Sequence changes in a minibinder against a Hoeflea DUF3828 protein

The target is a DUF3828 domain-containing protein from Hoeflea.

Target sequence: MLKHLVFLSALALSSTPAFAGTPSDAVRYFYDHLGAESEFENRGRFTGPALDFLNAADAAWIRDETNCIEFGFAIDAQDFDEAEIARTLKLDETVDGDTAHVVAQFNNFGLSTVVEWMLSQSAAGWQVSDIASDTNDWRVSAMSCK

Starting binder sequence: NNIVVSVSERGGQIRIRVRHPSARILDQVFDLFVEFRDRGPYLAGPSPAPDIVDVLLPADSPAEFVEDFIRAVLGL

Predicted complex (target, then binder):
């Protein structure tokens, strides 16, 4: 006896997040992979003003090899001791709805360092929307690239 | 074109900021930093503009580390 089942395929557009995890997990990636913020393959980890700057930086590099990414945003410096950063890293996460703020604290060559990360949640997961250092007076959202 | 040096302390860091419009002068400043990092806890800062080289030290660094670097920069 053949059962006739009409499957209404509710196509739940399951937007599986590309980067599952917490805001802190999204930030920790950049400390596990120092320099990752400068790499083309990581643009999906960014959104908003951070992505806008990084897209402009990529375009400038493709155009004439102009380098707009002049230091490590994650480390607030140009040089790093990877083992010391990994050993001393502390992340402090605050979530408010679909936005998050993660404060990274670490030592780098004995230098006490604080970097602030702003994130937004989307269908792709938690993505970095801005990076800033109050200590050294910069934020990605205020940077320009020509 | 005089080299402008400023020193600030914030967030547990001493920042020696060297400002000059010439990339050639700033390359020489960076070369001094490379020499000096074998002599003390000097770190290359973010240097967020093309006319700036920032050199960082822990806030508890002896004052002579700051003075020695500035003296070398001003002697360029």
């Amino acid at each position: 006896m053949l059962k006739h089942l009409v499957f209404l395929s509710a196509l739940a557009l399951s937007s599986t997040p590309a980067f599952a995890g917490t805001p802190s997990d999204a930030v920790r990636y950049f400390y596990d992979h120092l320099g990752a913020e400068s790499e083309f393959e990581n643009r999906g980890r960014f959104t908003g003003p951070a992505l806008d700057f990084l897209n402009a930086a990529d375009a400038a590099w493709i155009r004439d090899e102009t380098n707009c990414i002049e230091f490590g945003f994650a480390i607030d410096a140009q040089d790093f001791d990877e083992a010391e950063i990994a050993r001393t890293l502390k992340l402090d996460e605050t979530v408010d709805g679909d936005t998050a703020h993660v404060v990274a604290q670490f030592n780098n060559f004995g230098l006490s360092t604080v970097v602030e990360w702003m994130l937004s949640q989307s269908a792709a997961g938690w993505q970095v929307s801005d990076i800033a250092s109050d200590t050294n007076d910069w934020r990605v959202s205020a940077m320009s690239c020509k | 074109n005089n080299i402008v040096v400023s020193v600030s302390e914030r967030g547990g860091q001493i920042r020696i900021r060297v400002r000059h419009p010439s990339a050639r002068i700033l390359d020489q400043v960076f070369d001094l930093f490379v020499e000096f990092r074998d002599r003390g806890p000097y770190l290359a800062g973010p240097s967020p503009a093309p006319d700036i080289v920032d050199v960082l030290l822990p806030a508890d660094s002896p004052a002579e580390f700051v003075e020695d670097f500035i003296r070398a920069v001003l002697g360029l």

Structures and outcomes here are computed, not measured, with each change judged by how a prediction model rates the interface.

1. Q: The starting design is the first baseline. Its G11 sits in a loop and only grazes target S112 and T135. What does G11S do? A: The variant scores below the baseline and is set aside. It cannot be placed on the target with confidence, so no contacts explain the result. The loop may need the flexibility or small size of glycine.

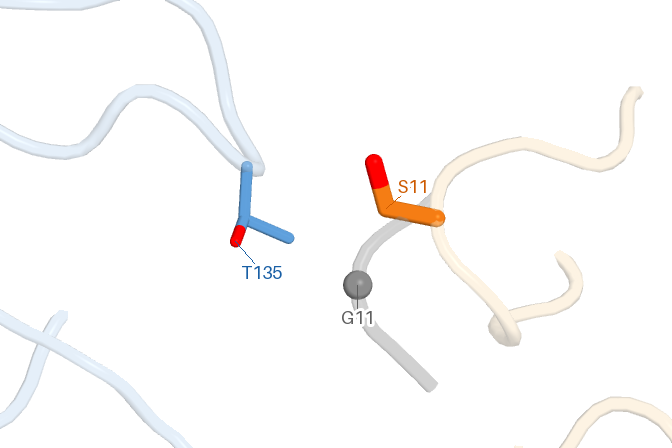
G11S is shown near target T135, with the old side chain in gray, the new one in orange and target residues in blue. Dashes in these pictures mark polar contacts in a single prediction; the text goes by what most predictions agree on, which may be fewer bonds.

2. Q: Binder R10, on the first strand, forms salt bridges with target D134 and D137, hydrogen bonds to the D134 backbone and rests against D134 and T135. Binder F33, on the first helix, just reaches target D79. How does R10V+F33I fare? A: Predicted binding is greatly reduced, and the baseline stays. No reliable bound arrangement emerges. A short, uncharged valine cannot pair with the aspartates, which is a likely cause, although its effect is not separated from that of F33I.

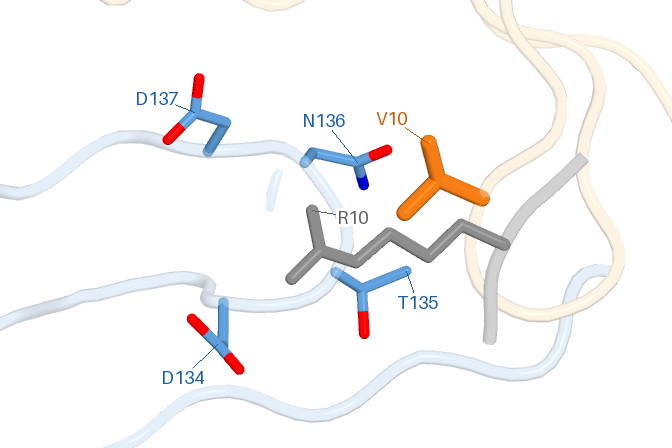
R10V is shown with target D134, T135, N136 and D137.

3. Q: The same binder positions, one facing target D134, T135 and D137 and the other at the edge of target D79, now receive R10K+F33V. What follows? A: This variant is a far better predicted binder and becomes the baseline. K10 keeps the interactions that arginine makes, as suits another long, positive side chain, and V33 still only brushes D79. Elsewhere, binder R37 gains packing against target F109 and binder S47 a hydrogen bond to target E70, while binder L43 loses its packing against target N108. The binder may settle into a better fit, but neither change can take the credit alone.

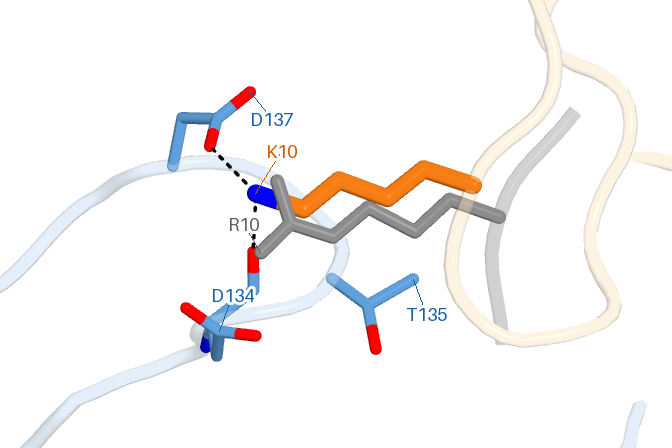
R10K is shown with target D134, T135 and D137.

4. Q: Binder Q13, on the second strand, lies against target L111 and T135 and hydrogen bonds to target N136 and the backbone of S112. What is the effect of Q13R? A: It is predicted to impair binding, so Q13 stays. Arginine keeps the packing and the S112 bond but lacks the bond to N136. Binder K10 also stops packing against target T135, and binder L56 against target L111. The longer side chain probably fits this spot less neatly and disturbs its neighbours.

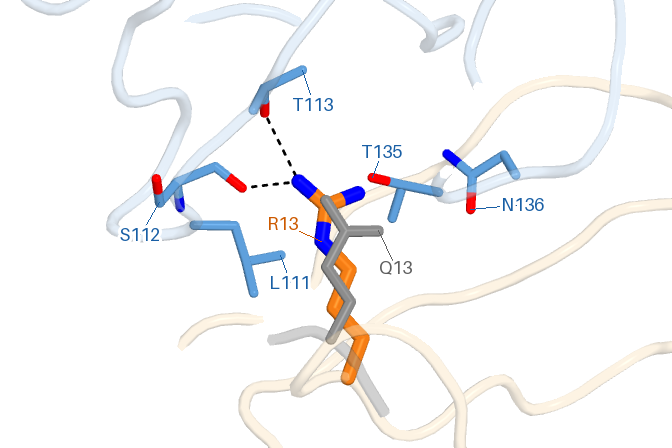
Q13R is shown among target L111, S112, T113, T135 and N136.

5. Q: Binder A44, in a loop, meets target Q78 through a hydrogen bond between their backbones. What happens with A44I? A: Predicted binding is improved, and A44I joins the baseline. I44 retains the backbone bond, packs against target Q78 and D79, and adds a hydrogen bond from its own backbone to D79. The larger, branched side chain plausibly covers surface that alanine cannot reach and steadies the loop. Even polar residues such as glutamine and aspartate offer carbon atoms for this kind of packing.

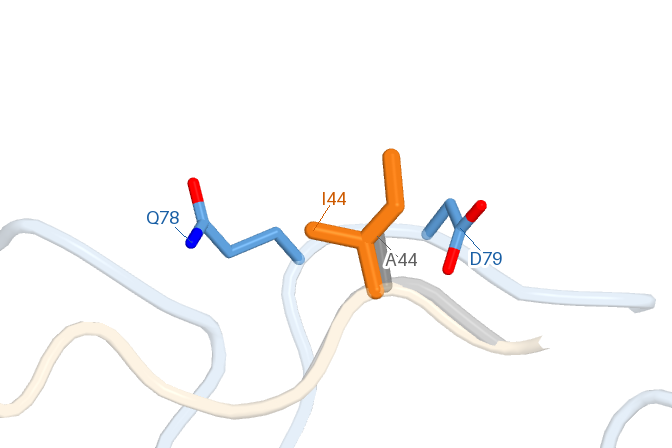
A44I is shown beside target Q78 and D79.

6. Q: Binder K10 pairs with target D137, bonds to the D134 backbone and leans on D134 and T135. Binder P46, in a loop, nestles among target F71, D76, N136 and W138. How does K10H+P46S compare with the baseline? A: It scores far below and is dropped, with no dependable placement on the target. Histidine is shorter than lysine and mostly neutral, while serine lacks the rigid ring that suits proline to aromatic neighbours. Either loss, or both, could be responsible.

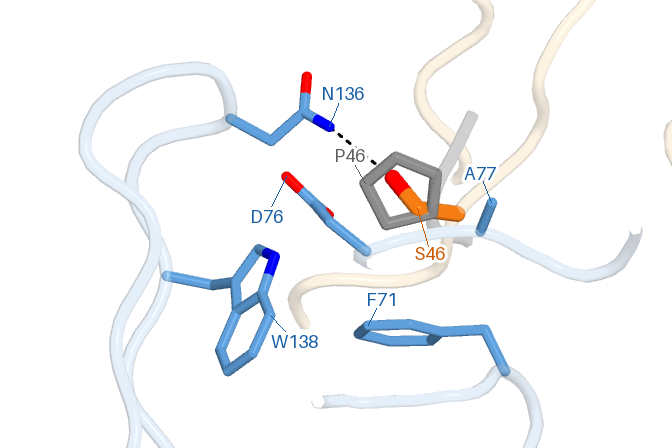
P46S is shown with target F71, D76, A77, N136 and W138.

7. Q: Binder R37, on the first helix, makes a salt bridge with target D79 and lies against target F109. What does R37D do? A: It is predicted to diminish binding sharply, and R37 is kept. D37 has no lasting contact with the target, and binder I44 loses both its packing and its hydrogen bond with D79. Binder P41 gains contact with F109, evidently without making up the difference. A short, negative side chain is probably a poor match here, since it neither pairs with D79 nor reaches the aromatic ring.

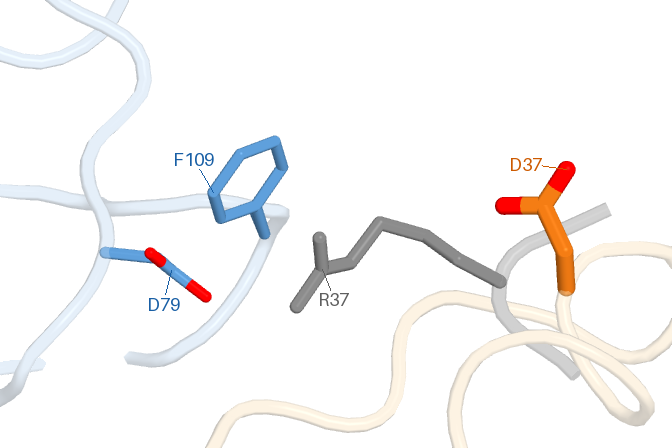
R37D is shown with target D79 and F109.

8. Q: With I44 now in the baseline, binder Q13 still touches target L111 and T135 and bonds to target S112 and N136. How does Q13R fare in this setting? A: The variant is again a poorer predicted binder and is not kept. R13 trades the N136 hydrogen bond for one to target T113. Binder K10 loses its bond to the target D134 backbone and its packing against T135, and binder L56 no longer packs against L111. A new hydrogen bond seems not to repay the disruption around it.

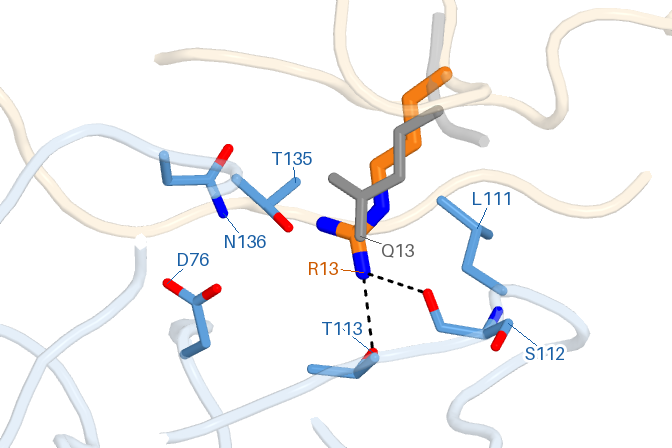
Q13R is shown with target D76, L111, S112, T113, T135 and N136.

9. Q: Binder I44 packs against target Q78 and D79 and bonds to both through its backbone, while binder L57, on the third strand, only skims target L111. What comes of I44V+L57F? A: Predicted binding is much reduced, leaving the baseline as it is. The bound position is too uncertain for contacts to be read. Valine may give up some packing, or the bulky phenylalanine may upset the strand, and this variant cannot tell the two apart.

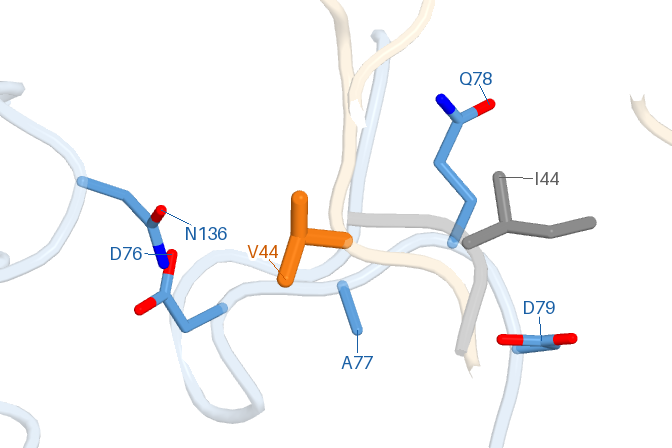
I44V is shown with the variant laid onto the earlier design's pose, near target D76, A77, Q78, D79 and N136.

10. Q: Binder K10 engages target D134 and T135 and forms a salt bridge with D137, while binder L57 lies at the fringe of target L111. What about K10Q+L57F? A: The pair is predicted to impair binding severely and is discarded. Q10 makes only a hydrogen bond to the T135 backbone, and F57 remains marginal to L111. Binder Q13 loses its hold on target S112, T135 and N136, although binder L43 regains target N108. Losing the positive charge may loosen this side of the interface, but L57F is never tested alone and could contribute.

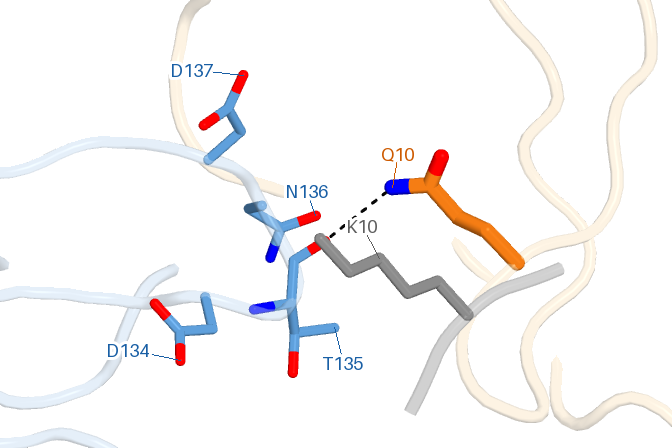
K10Q is shown with target D134, T135, N136 and D137.

11. Q: Binder F30, on the first helix, makes only glancing contact with target Q78. What is the effect of F30K? A: It is predicted to boost binding and is carried into the baseline. K30 hydrogen bonds to Q78. A flexible side chain ending in an amino group can donate a hydrogen bond to the glutamine amide, which phenylalanine cannot, and this better polar match likely explains the gain.

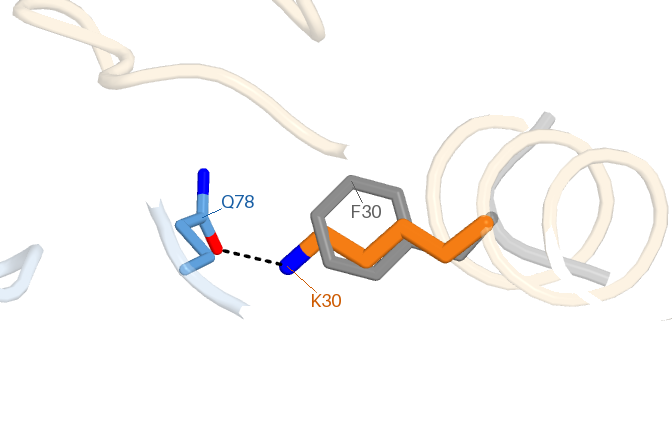
F30K is shown beside target Q78.

12. Q: Binder Q13 contacts target L111, S112, T135 and N136, and the backbone of binder G45, in a loop, hydrogen bonds to target Q78. How does Q13F+G45R turn out? A: It is a much poorer predicted binder, so neither change is kept. The prediction settles on no trustworthy complex. Phenylalanine cannot supply the side-chain hydrogen bonds of glutamine, and arginine may crowd a spot where the loop backbone meets the target. Both are plausible causes.

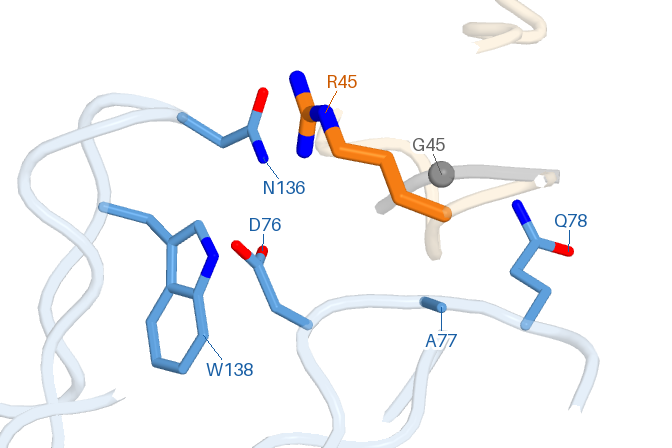
G45R is shown with the variant laid onto the earlier design's pose, near target D76, A77, Q78, N136 and W138.

13. Q: Binder I44 sits against target Q78 and D79, and binder L56, on the third strand, against target L111. What does I44Q+L56Y do? A: The variant scores far below the baseline and is left behind. How it would sit on the target is unclear. Each change replaces an aliphatic side chain with a longer, more polar one, so packing could suffer at either site.

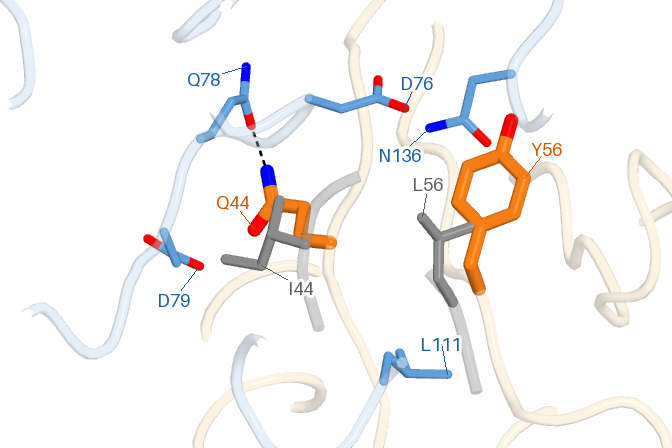
I44Q+L56Y is shown with target D76, Q78, D79, L111 and N136.

14. Q: Binder R37 both pairs with the charge of target D79 and rests on the ring of target F109. What happens with R37M? A: Predicted binding is strongly reduced, and arginine stays. M37 still packs against F109, but the salt bridge is gone. Also lost are the hydrogen bonds from binder K30 to target Q78 and from binder I44 to D79, along with the packing of binder L43 against target L111. Taken with R37D, this suggests that the positive charge helps anchor the surrounding interface and that packing alone is not enough.

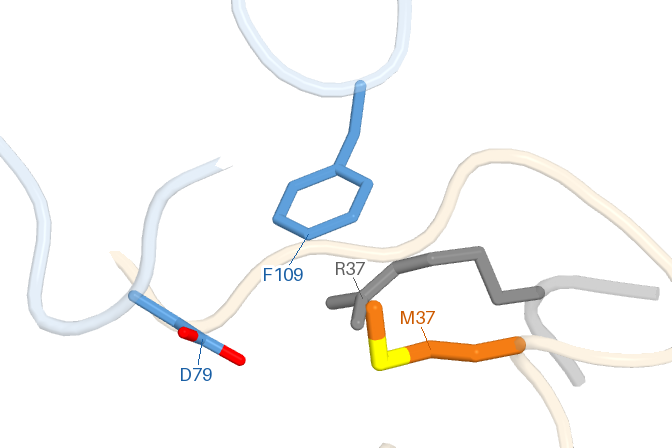
R37M is shown with target D79 and F109.

15. Q: In the binder's loop, L43 lies against target A77, D79, F109 and L111, and G45 bonds through its backbone to target Q78. How does L43M+G45N fare? A: These changes are predicted to diminish binding greatly, and the baseline holds. With no convincing placement of the binder, the reason is uncertain. Methionine may fill the site less snugly than branched leucine, or asparagine may not fit where glycine does.

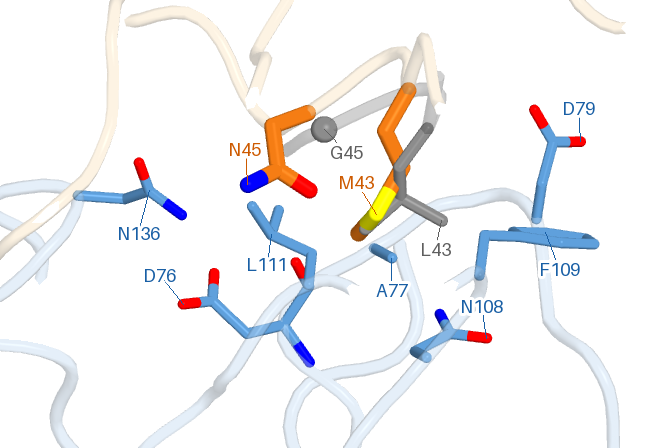
L43M+G45N is shown with target D76, A77, D79, N108, F109, L111 and N136.

16. Q: Binder P58, on the third strand, rests against target L111. What is the result of P58F? A: The variant is a far poorer predicted binder, so P58 remains. F58 keeps the contact with L111 and also reaches target G110, which means the contacts do not explain the drop. Proline may help shape the strand, or the aromatic ring may be too large to sit comfortably here.

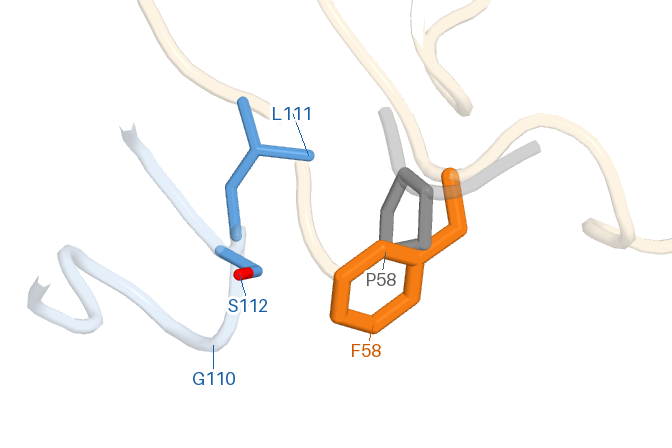
P58F is shown with target G110, L111 and S112.

17. Q: Binder P41, in a loop, lightly brushes target F109 and G110, while binder G45 makes its backbone bond to target Q78. What does P41I+G45N do? A: It scores far below the baseline and is not adopted. No well-defined complex is predicted. Every variant that replaces G45 fares badly, which hints at a need for glycine's small size or backbone freedom, though each also carries another change.

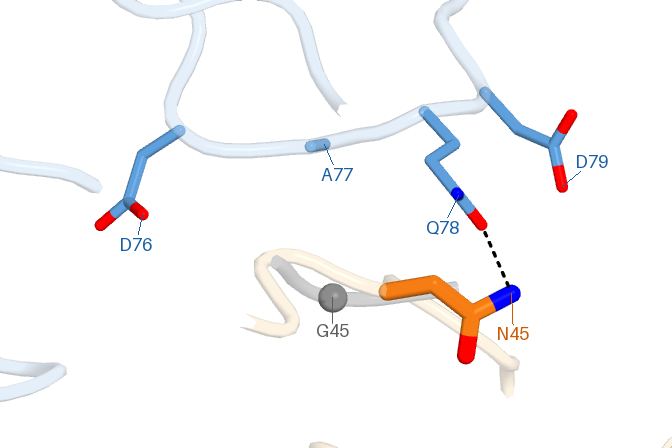
G45N is shown with target D76, A77, Q78 and D79.

18. Q: Binder P41 sits at the margin of target F109 and G110. How does P41Q compare with the baseline? A: Predicted binding is essentially unchanged, and the baseline keeps P41. Q41 packs against both F109 and G110, yet the closer contact brings no clear benefit. It may be offset by the loss of proline's rigidity, or this edge of the interface may simply matter little.

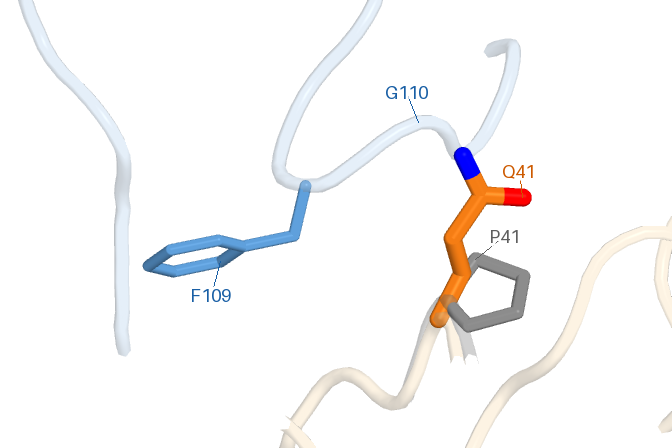
P41Q is shown beside target F109 and G110.

The best design overall carries R10K+F30K+F33V+A44I. It is a far better predicted binder than the starting design, and its interface is modelled with confidence.

Final binder sequence: NNIVVSVSEKGGQIRIRVRHPSARILDQVKDLVVEFRDRGPYLIGPSPAPDIVDVLLPADSPAEFVEDFIRAVLGL

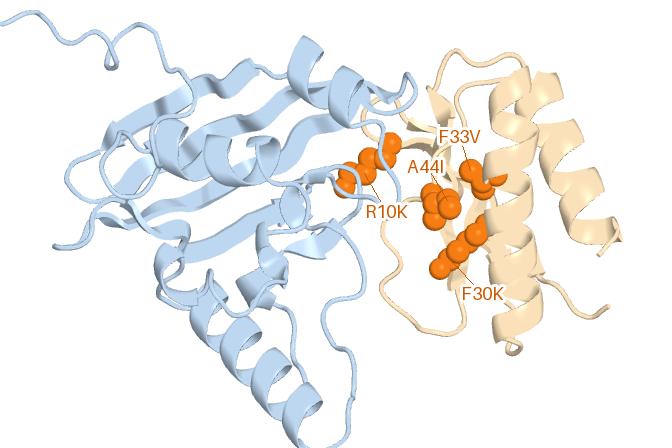
The whole final complex is shown with the target in pale blue, the binder in pale orange and the side chains that differ from the start as orange spheres.

The predictions favor a binder that meets this target's aspartates with long, positive side chains. Binder K10 pairs with target D134 and D137, binder R15 with D137, and binder R37 with target D79. The evidence is most direct at position 37, where both an acidic and a neutral replacement greatly reduce predicted binding. At position 10, variants with lysine or arginine do far better than those with valine, histidine or glutamine, though every change there comes with another, and the gain with K10 is shared with V33. R15 is never varied.

Along target Q78 and D79, the predictions favor a hydrogen bond donor such as lysine at binder position 30 and isoleucine at 44, with the backbone of binder residues 44 and 45 free to bond to the target. Glutamine is preferred to arginine at binder position 13, where it links target S112 and N136. Nonpolar packing comes from binder L43 against target F109 and L111, binder P46 against target F71 and W138, and binder L56 and P58 against L111.

The predictions argue against removing the charge of binder R37 and against serine at 11, arginine at 13 or phenylalanine at 58. Replacing binder L43, G45, P46, L56 or L57 also looks risky, although that evidence comes only from paired changes. Extra contact is not sufficient in itself: the favored changes match the target's local chemistry while preserving the salt bridges and backbone bonds that appear to hold the binder in place.